Interviewer: The target is NrdH-redoxin from Thermoplasmata.

Target sequence: MLRTDEVLSAKPLGEDGFSTGSSKVVIYTSEGCPWCARTKQYLKSKGVSFKEINVSKNPAAIQDMIRVSGQTGTPVTVIKGQAVVGFDTARLDALLG

Starting minibinder: SEFIVIVEVKDGKNRLYIYISPDGSNALMYSAVPSPEEKLKIYKKAVEELKKVLKENPDLSPKAKKIIEEAIEIFKEFIEELEEKLKKEKSQ

Backbone model:
């Protein structure tokens, strides 16, 4: 007899809780940021999993963003400890490869 | 890696900042706006300010014009989505 929680474990969660590697990609965003939208779309098109931190909703994260990027604007994409400032596909590709 | 503020949009206590790289190839934004109604107001002002930048600076590089024009179109999409959301909330 199968339990319902075993069947629910097949349900896609859509979170970073299922990761096949140790690498994580984090994108810092702000509310209504057009270039954040483009960066997320680009990462999705490359099949890259990422965690989004919206600094408009989580102001405490602003200090972390400044620490890794040296400035207050979004998007900031962090890959392998390196910050990519703005929508910069060349820099994203270099770090993703 | 240097960015210049091209727009500071004010609406009451709310602020929205748009930054562009010197060569116009890259841009950033910051905004801390708490409610959908306040977002709607400041996004509409952002569209008007970006249109003004295009009009008042005809010598902008093609890259700078393109990145600003793209931002205008994305803000318009956000505005449409917010208007629909607020309309549904009021009808309840």
């Amino acid at each position: 007899m199968l339990r319902t929680d075993e069947v629910l474990s097949a349900k896609p969660l859509g979170e970073d809780g299922f990761s096949t590697g140790s690498s994580k990609v984090v994108i810092y965003t702000s509310e209504g940021c057009p270039w954040c939208a483009r960066t997320k779309q680009y990462l999705k098109s490359k099949g890259v999993s990422f965690k989004e931190i919206n600094v408009s909703k989580n102001p405490a994260a602003i200090q972390d963003m400044i620490r890794v990027s040296g400035q207050t604007g979004t998007p900031v994409t962090v890959i392998k400890g390196q910050a990519v400032v703005g929508f910069d596909t060349a820099r994203l590709d270099a770090l993703l490869g | 890696s240097e960015f210049i503020v091209i727009v500071e949009v004010k609406d009451g206590k709310n602020r929205l900042y748009i930054y562009i790289s010197p060569d116009g190839s890259n841009a950033l934004m910051y905004s801390a706006v708490p409610s959908p109604e306040e977002k709607l107001k400041i996004y509409k002002k952002a569209v008007e300010e970006l249109k003004k930048v295009l009009k008042e600076n005809p010598d902008l590089s093609p890259k700078a014009k393109k990145i600003i024009e793209e931002a205008i179109e994305i803000f318009k999409e956000f505005i449409e989505e917010l208007e629909e959301k607020l309309k549904k909330e009021k009808s309840q």

All structures and binding outcomes here are computed, not measured.

The first mutant is F75L, in the binder's second helix, where Phe75 rests against target Pro34. What happens?

Designer: It is predicted to weaken binding greatly, and no reliable bound pose emerges. Leucine probably cannot replace the broad face that an aromatic ring offers a proline.

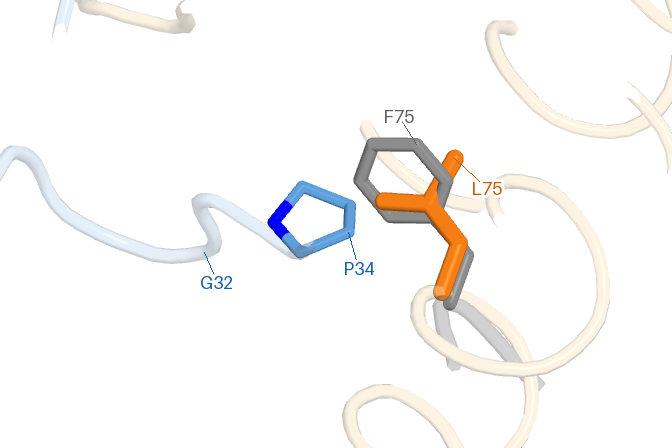
F75L near target Gly32 and Pro34, with the old side chain gray, the new one orange and target residues blue. Dashes in these pictures mark polar contacts in a single prediction; the discussion ignores those that don't recur across predictions.

Interviewer: Its neighbor Ile74 touches target Pro34 and Arg38. How does I74K fare?

Designer: The predicted effect is strongly negative. The binder cannot be placed with confidence, but a positive charge beside the target's arginine is a plausible cause.

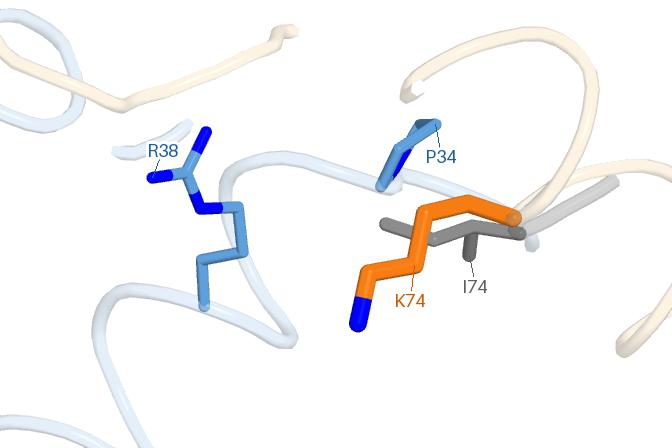
I74K with target Pro34 and Arg38.

Interviewer: On the binder's third strand, Leu28 meets target Gly73, Thr74 and Val85. What about L28R?

Designer: That is predicted to be damaging, and the pose becomes uncertain. Arginine may be too long and too costly to pull out of water for this spot.

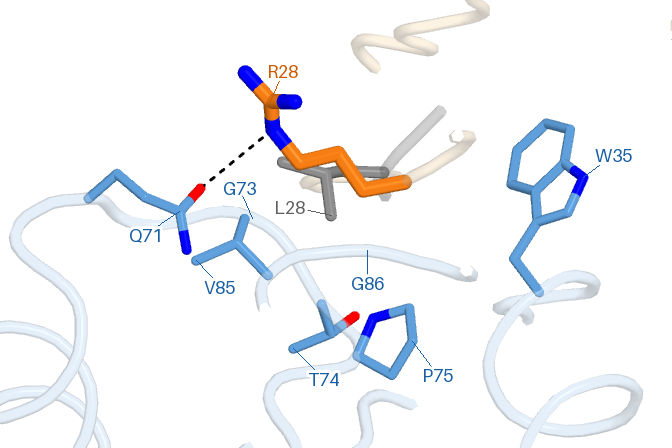
L28R among target residues including Gly73, Thr74 and Val85.

Interviewer: I67V shortens a second-helix residue that lies against target Trp35. Does one carbon matter?

Designer: The substitution is predicted to weaken binding. There is no dependable pose to inspect, though valine may simply lack the reach for the target's hydrophobic surface.

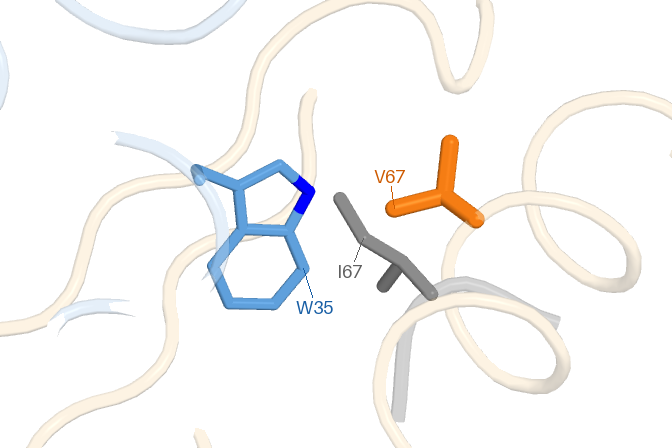
I67V beside target Trp35.

Interviewer: And F3L, in a binder loop where Phe3 contacts target Val85?

Designer: The predicted effect is negative, again without a trustworthy pose. Leucine may cover the valine less well, or support the binder's own fold less well. The starting sequence remains the best design so far.

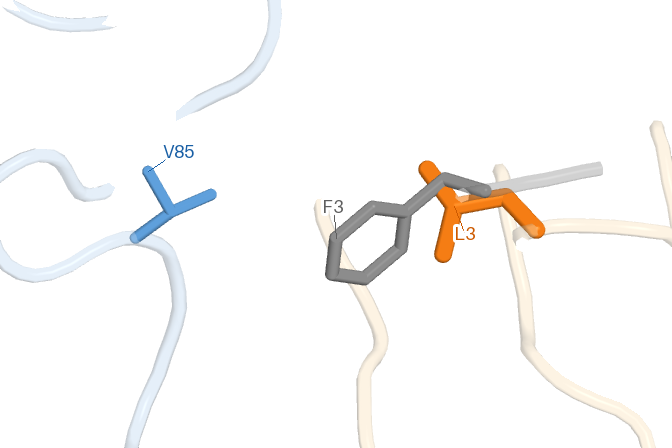
F3L beside target Val85.

Interviewer: Ala71, in the binder's second helix, sits against target Pro34 and Trp35. What does A71G do?

Designer: It is predicted to strengthen binding, and this becomes the best design so far. Gly71 only grazes those residues, but hydrogen bonds appear elsewhere: between the backbones of binder Ala27 and target Phe87, and from the backbone of binder Ile67 to target Trp35. Binder Leu28 also reaches target Gly86, while binder Phe3 and Met29 lose touch with target Val85 and Trp35, respectively. Glycine usually destabilizes a helix, but removing the methyl may let the partners settle together better.

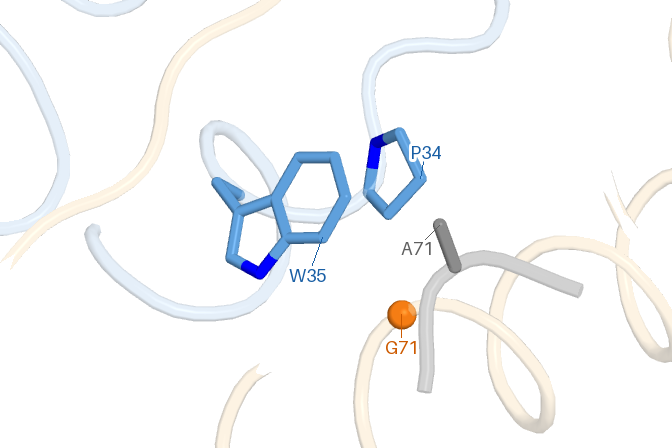
A71G with target Pro34 and Trp35.

Interviewer: With A71G carried forward, binder Ser31 on the third strand has no consistent target contact. What about S31Q?

Designer: It is predicted to be damaging, even though the glutamine forms a hydrogen bond to the backbone of target Glu31. The contacts don't explain the loss.

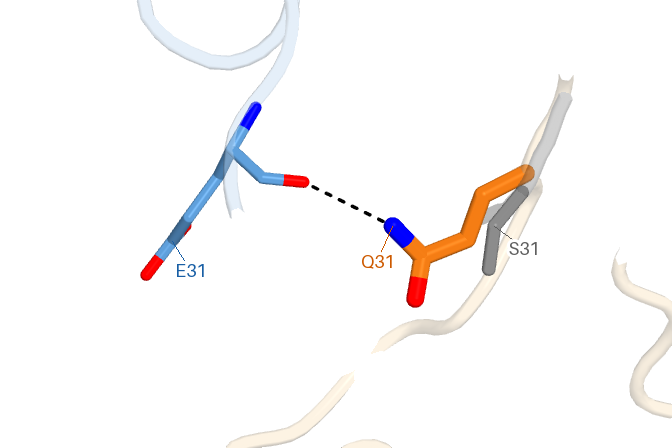
S31Q beside target Glu31.

Interviewer: Binder Ile67 now touches target Trp35 and Phe87, and its backbone hydrogen-bonds to that tryptophan. How does I67M do?

Designer: The predicted effect is positive, so I67M joins A71G. Met67 keeps the contact with target Phe87 and gives up Trp35, which binder Met29 touches again. A longer, flexible side chain may fit better here. That agrees with the result for the shorter valine, although that mutant still had Ala71.

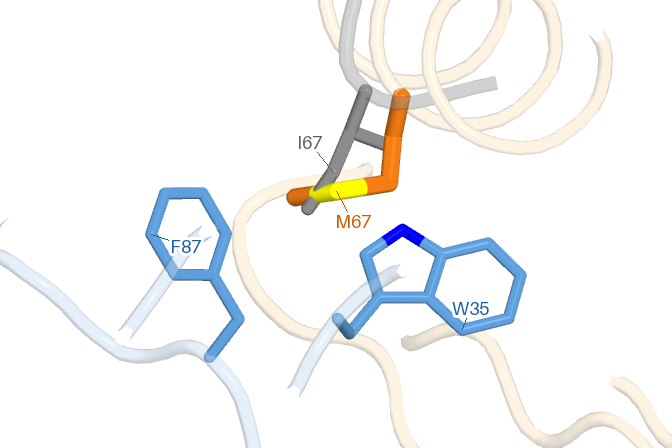
I67M with target Trp35 and Phe87.

Interviewer: In the binder's first helix, Tyr43 lies on target Gly32 and hydrogen-bonds to the backbone of target Glu31. What follows from Y43F?

Designer: It is predicted to strengthen binding greatly. The ring stays on Gly32 without the hydrogen bond. Binder Met29 loses contact with that glycine, and binder Phe78 with target Cys33 and Pro34. Perhaps burying the hydroxyl costs more than its bond repays. The best design so far is now A71G+I67M+Y43F.

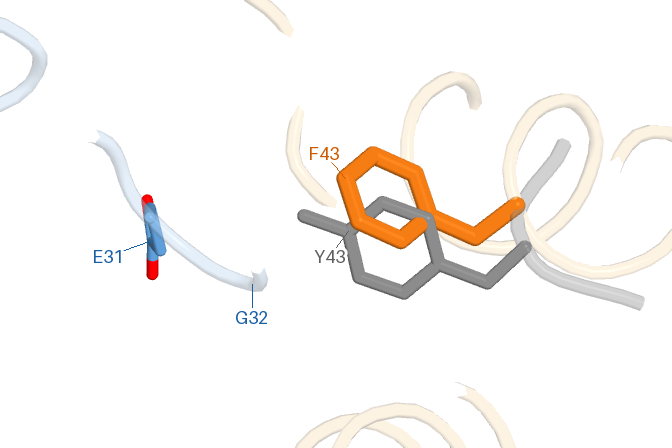
Y43F with target Glu31 and Gly32.

Interviewer: Asn26, in a binder loop, hydrogen-bonds to the backbone of target Val85 and Phe87 and nestles against Gly86, Phe87 and Asp88. What about N26Q?

Designer: That is predicted to be severely damaging. Of those interactions, glutamine keeps only the bond to Val85 and the contact with Asp88, while binder Ile74 picks up target Ala37. The extra carbon probably leaves the amide unable to bridge both backbone sites.

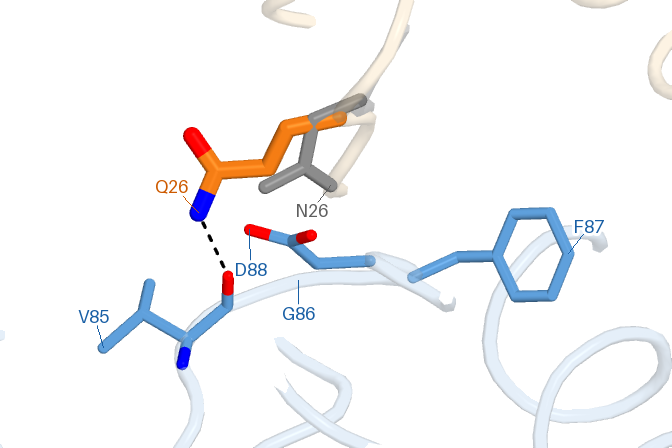
N26Q with target Val85, Gly86, Phe87 and Asp88.

Interviewer: On the binder's third strand, Tyr30 now leans on target Thr72. How does Y30S compare?

Designer: It is predicted to weaken binding. Serine hydrogen-bonds to the threonine instead, which apparently does not make up for the ring's packing.

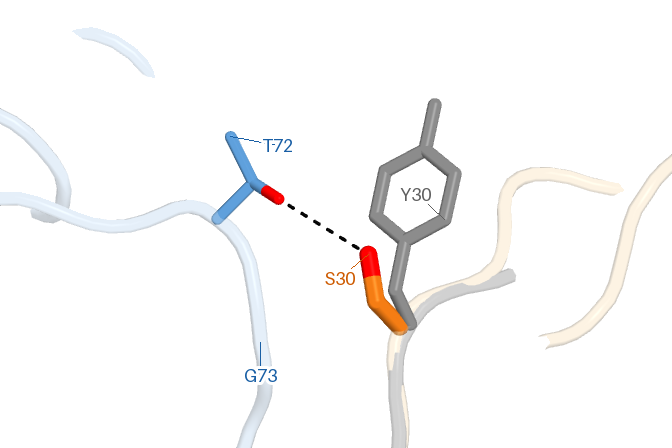
Y30S with target Thr72 and Gly73.

Interviewer: Binder Ile74 still contacts target Pro34 and Arg38. What happens with I74Y?

Designer: The predicted effect is negative. Tyrosine spreads across target Gly32, Cys33, Pro34 and Ala37 but leaves Arg38. Binder Met29 regains target Gly32 and loses a hydrogen bond from its backbone to target Thr74. The bulky ring may shift the strand's fit. Together with the lysine result, this suggests a preference for a compact hydrophobic residue.

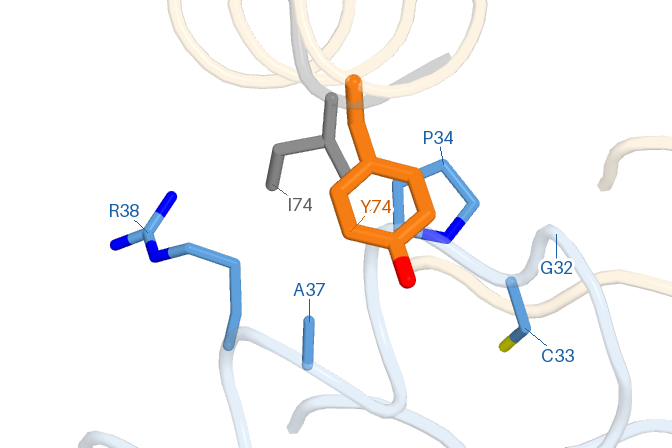
I74Y with target Gly32, Cys33, Pro34, Ala37 and Arg38.

Interviewer: And N26Y, replacing the binder amide that bonds to target Val85 and Phe87?

Designer: It is predicted to weaken binding sharply, leaving no convincing pose. Like glutamine, tyrosine presumably cannot reproduce the short amide's fit against the target backbone.

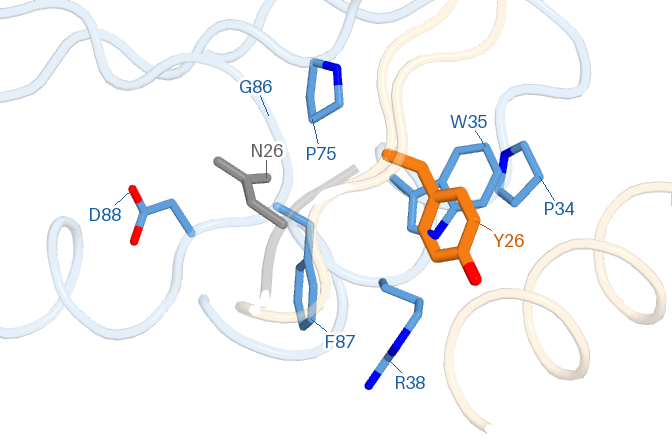
N26Y among target residues including Gly86, Phe87 and Asp88.

Interviewer: Phe78, in the binder's second helix, covers target Glu31 and Gly32. What does F78S do?

Designer: The predicted effect is large and negative. Serine hardly reaches Gly32, although binder Leu28 gains contact with target Gly86. Glycine leaves its backbone exposed, and a large flat ring is probably a much better cover than a small polar group.

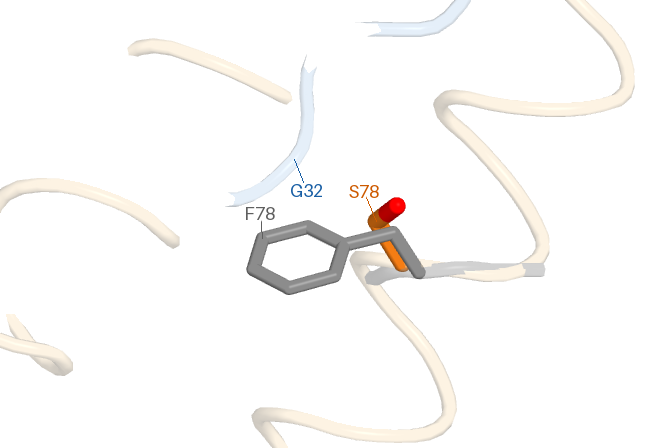
F78S beside target Gly32.

Interviewer: Ala27, on the binder's third strand, touches target Trp35 and pairs its backbone with target Phe87. What about A27P?

Designer: It is predicted to be highly damaging, and the bound arrangement is unresolved. Proline has no amide hydrogen to donate and restricts the backbone, so it likely disrupts both the pairing and the strand.

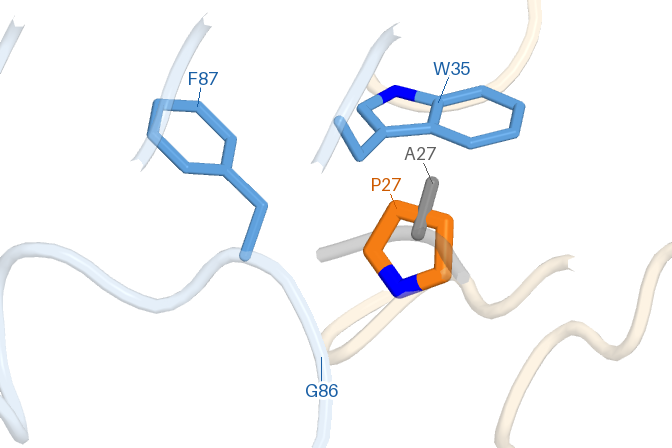
A27P with target Trp35, Gly86 and Phe87.

Interviewer: Glu70, in the binder's second helix, forms a salt bridge with target Arg38. How does E70K fare?

Designer: Reversing the charge is predicted to weaken binding greatly. Lysine still touches the arginine, and binder Leu28 gains target Gly86, but the salt bridge is gone. Attraction has probably turned into repulsion.

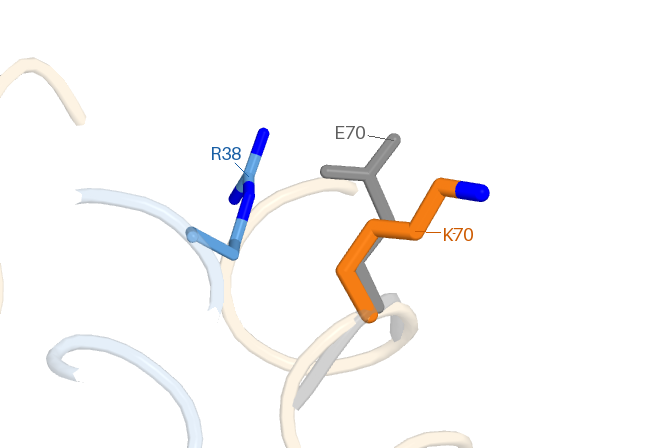
E70K beside target Arg38.

Interviewer: What about Y30R, where the binder's tyrosine rests on target Thr72?

Designer: The predicted effect is strongly negative. Yet arginine touches target Thr72 and Gly73, and binder Leu28, Glu70 and Ile74 gain packing against target Gly86, Arg38 and Ala37, respectively. Those contacts don't account for the result. As with serine, losing the ring may matter, and the charge may add a penalty.

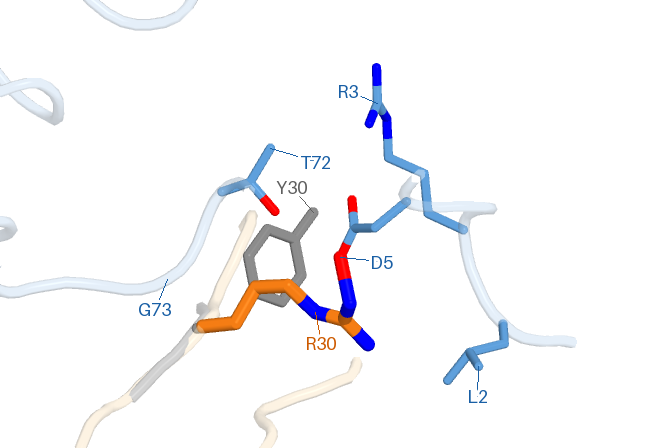
Y30R among target residues including Thr72 and Gly73.

Interviewer: Ile18, on the binder's second strand, lies against target Trp35. What does I18H do?

Designer: It is predicted to be very damaging, with no credible pose. Histidine is more polar and less suited to a strand than isoleucine, so it may spoil the hydrophobic seat for the tryptophan.

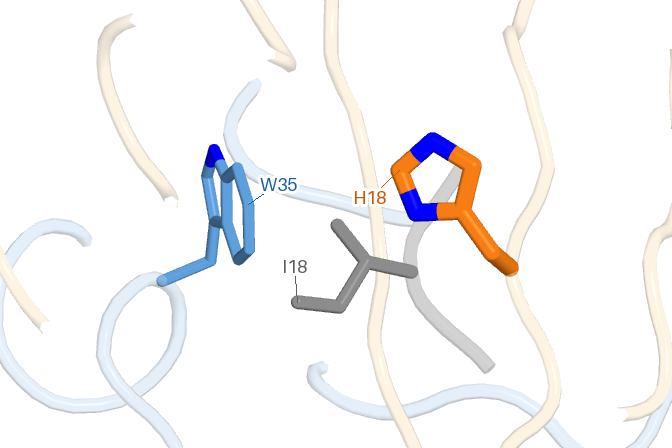
I18H beside target Trp35.

Interviewer: Which design is best overall?

Designer: A71G+I67M+Y43F. The combination is predicted to strengthen binding greatly over the start, and its interface is modelled with confidence.

Final sequence: SEFIVIVEVKDGKNRLYIYISPDGSNALMYSAVPSPEEKLKIFKKAVEELKKVLKENPDLSPKAKKMIEEGIEIFKEFIEELEEKLKKEKSQ

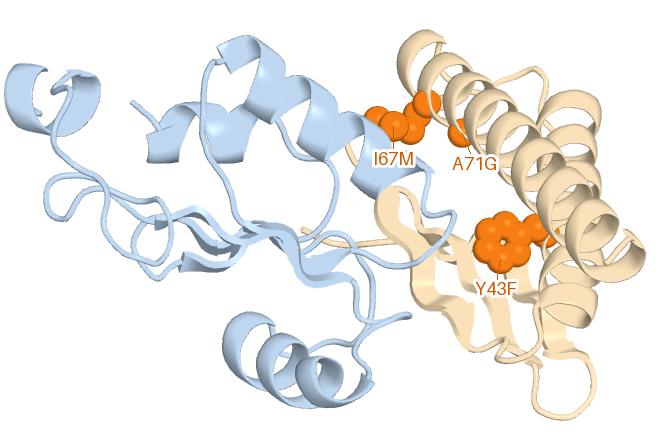
The final complex, with the target pale blue, the binder pale orange and side chains that differ from the start as orange spheres.

Interviewer: What does this target want from a binder?

Designer: The predictions favor a precise fit to its backbone. Binder Asn26 bonds to target Val85 and Phe87, while the backbones of binder Ala27 and Met29 pair with target Phe87 and Thr74, respectively.

Around those bonds, they favor hydrophobic side chains of the appropriate size. Binder Phe43 and Phe78 cover target Gly32, binder Ile74 and Phe75 meet target Pro34, binder Ile18 supports target Trp35, and binder Met67 reaches target Phe87. Binder Phe3, Leu28 and Tyr30 add packing at target Val85, Gly73 and Thr72. At binder position 71, glycine is preferred to alanine, probably because it leaves room.

Charges are best kept complementary, with binder Glu70 facing target Arg38. Binder Lys39 likewise pairs with target Glu31, though no mutant tests it.

The predictions disfavor positive charges at binder positions 28, 30, 70 and 74, smaller replacements for the rings at 3, 30, 75 and 78, and larger residues at 26, 31 and 74. They also disfavor histidine at 18, proline at 27, a ring hydroxyl at 43 and valine at 67. An added contact or side-chain hydrogen bond is not enough by itself to improve predicted binding.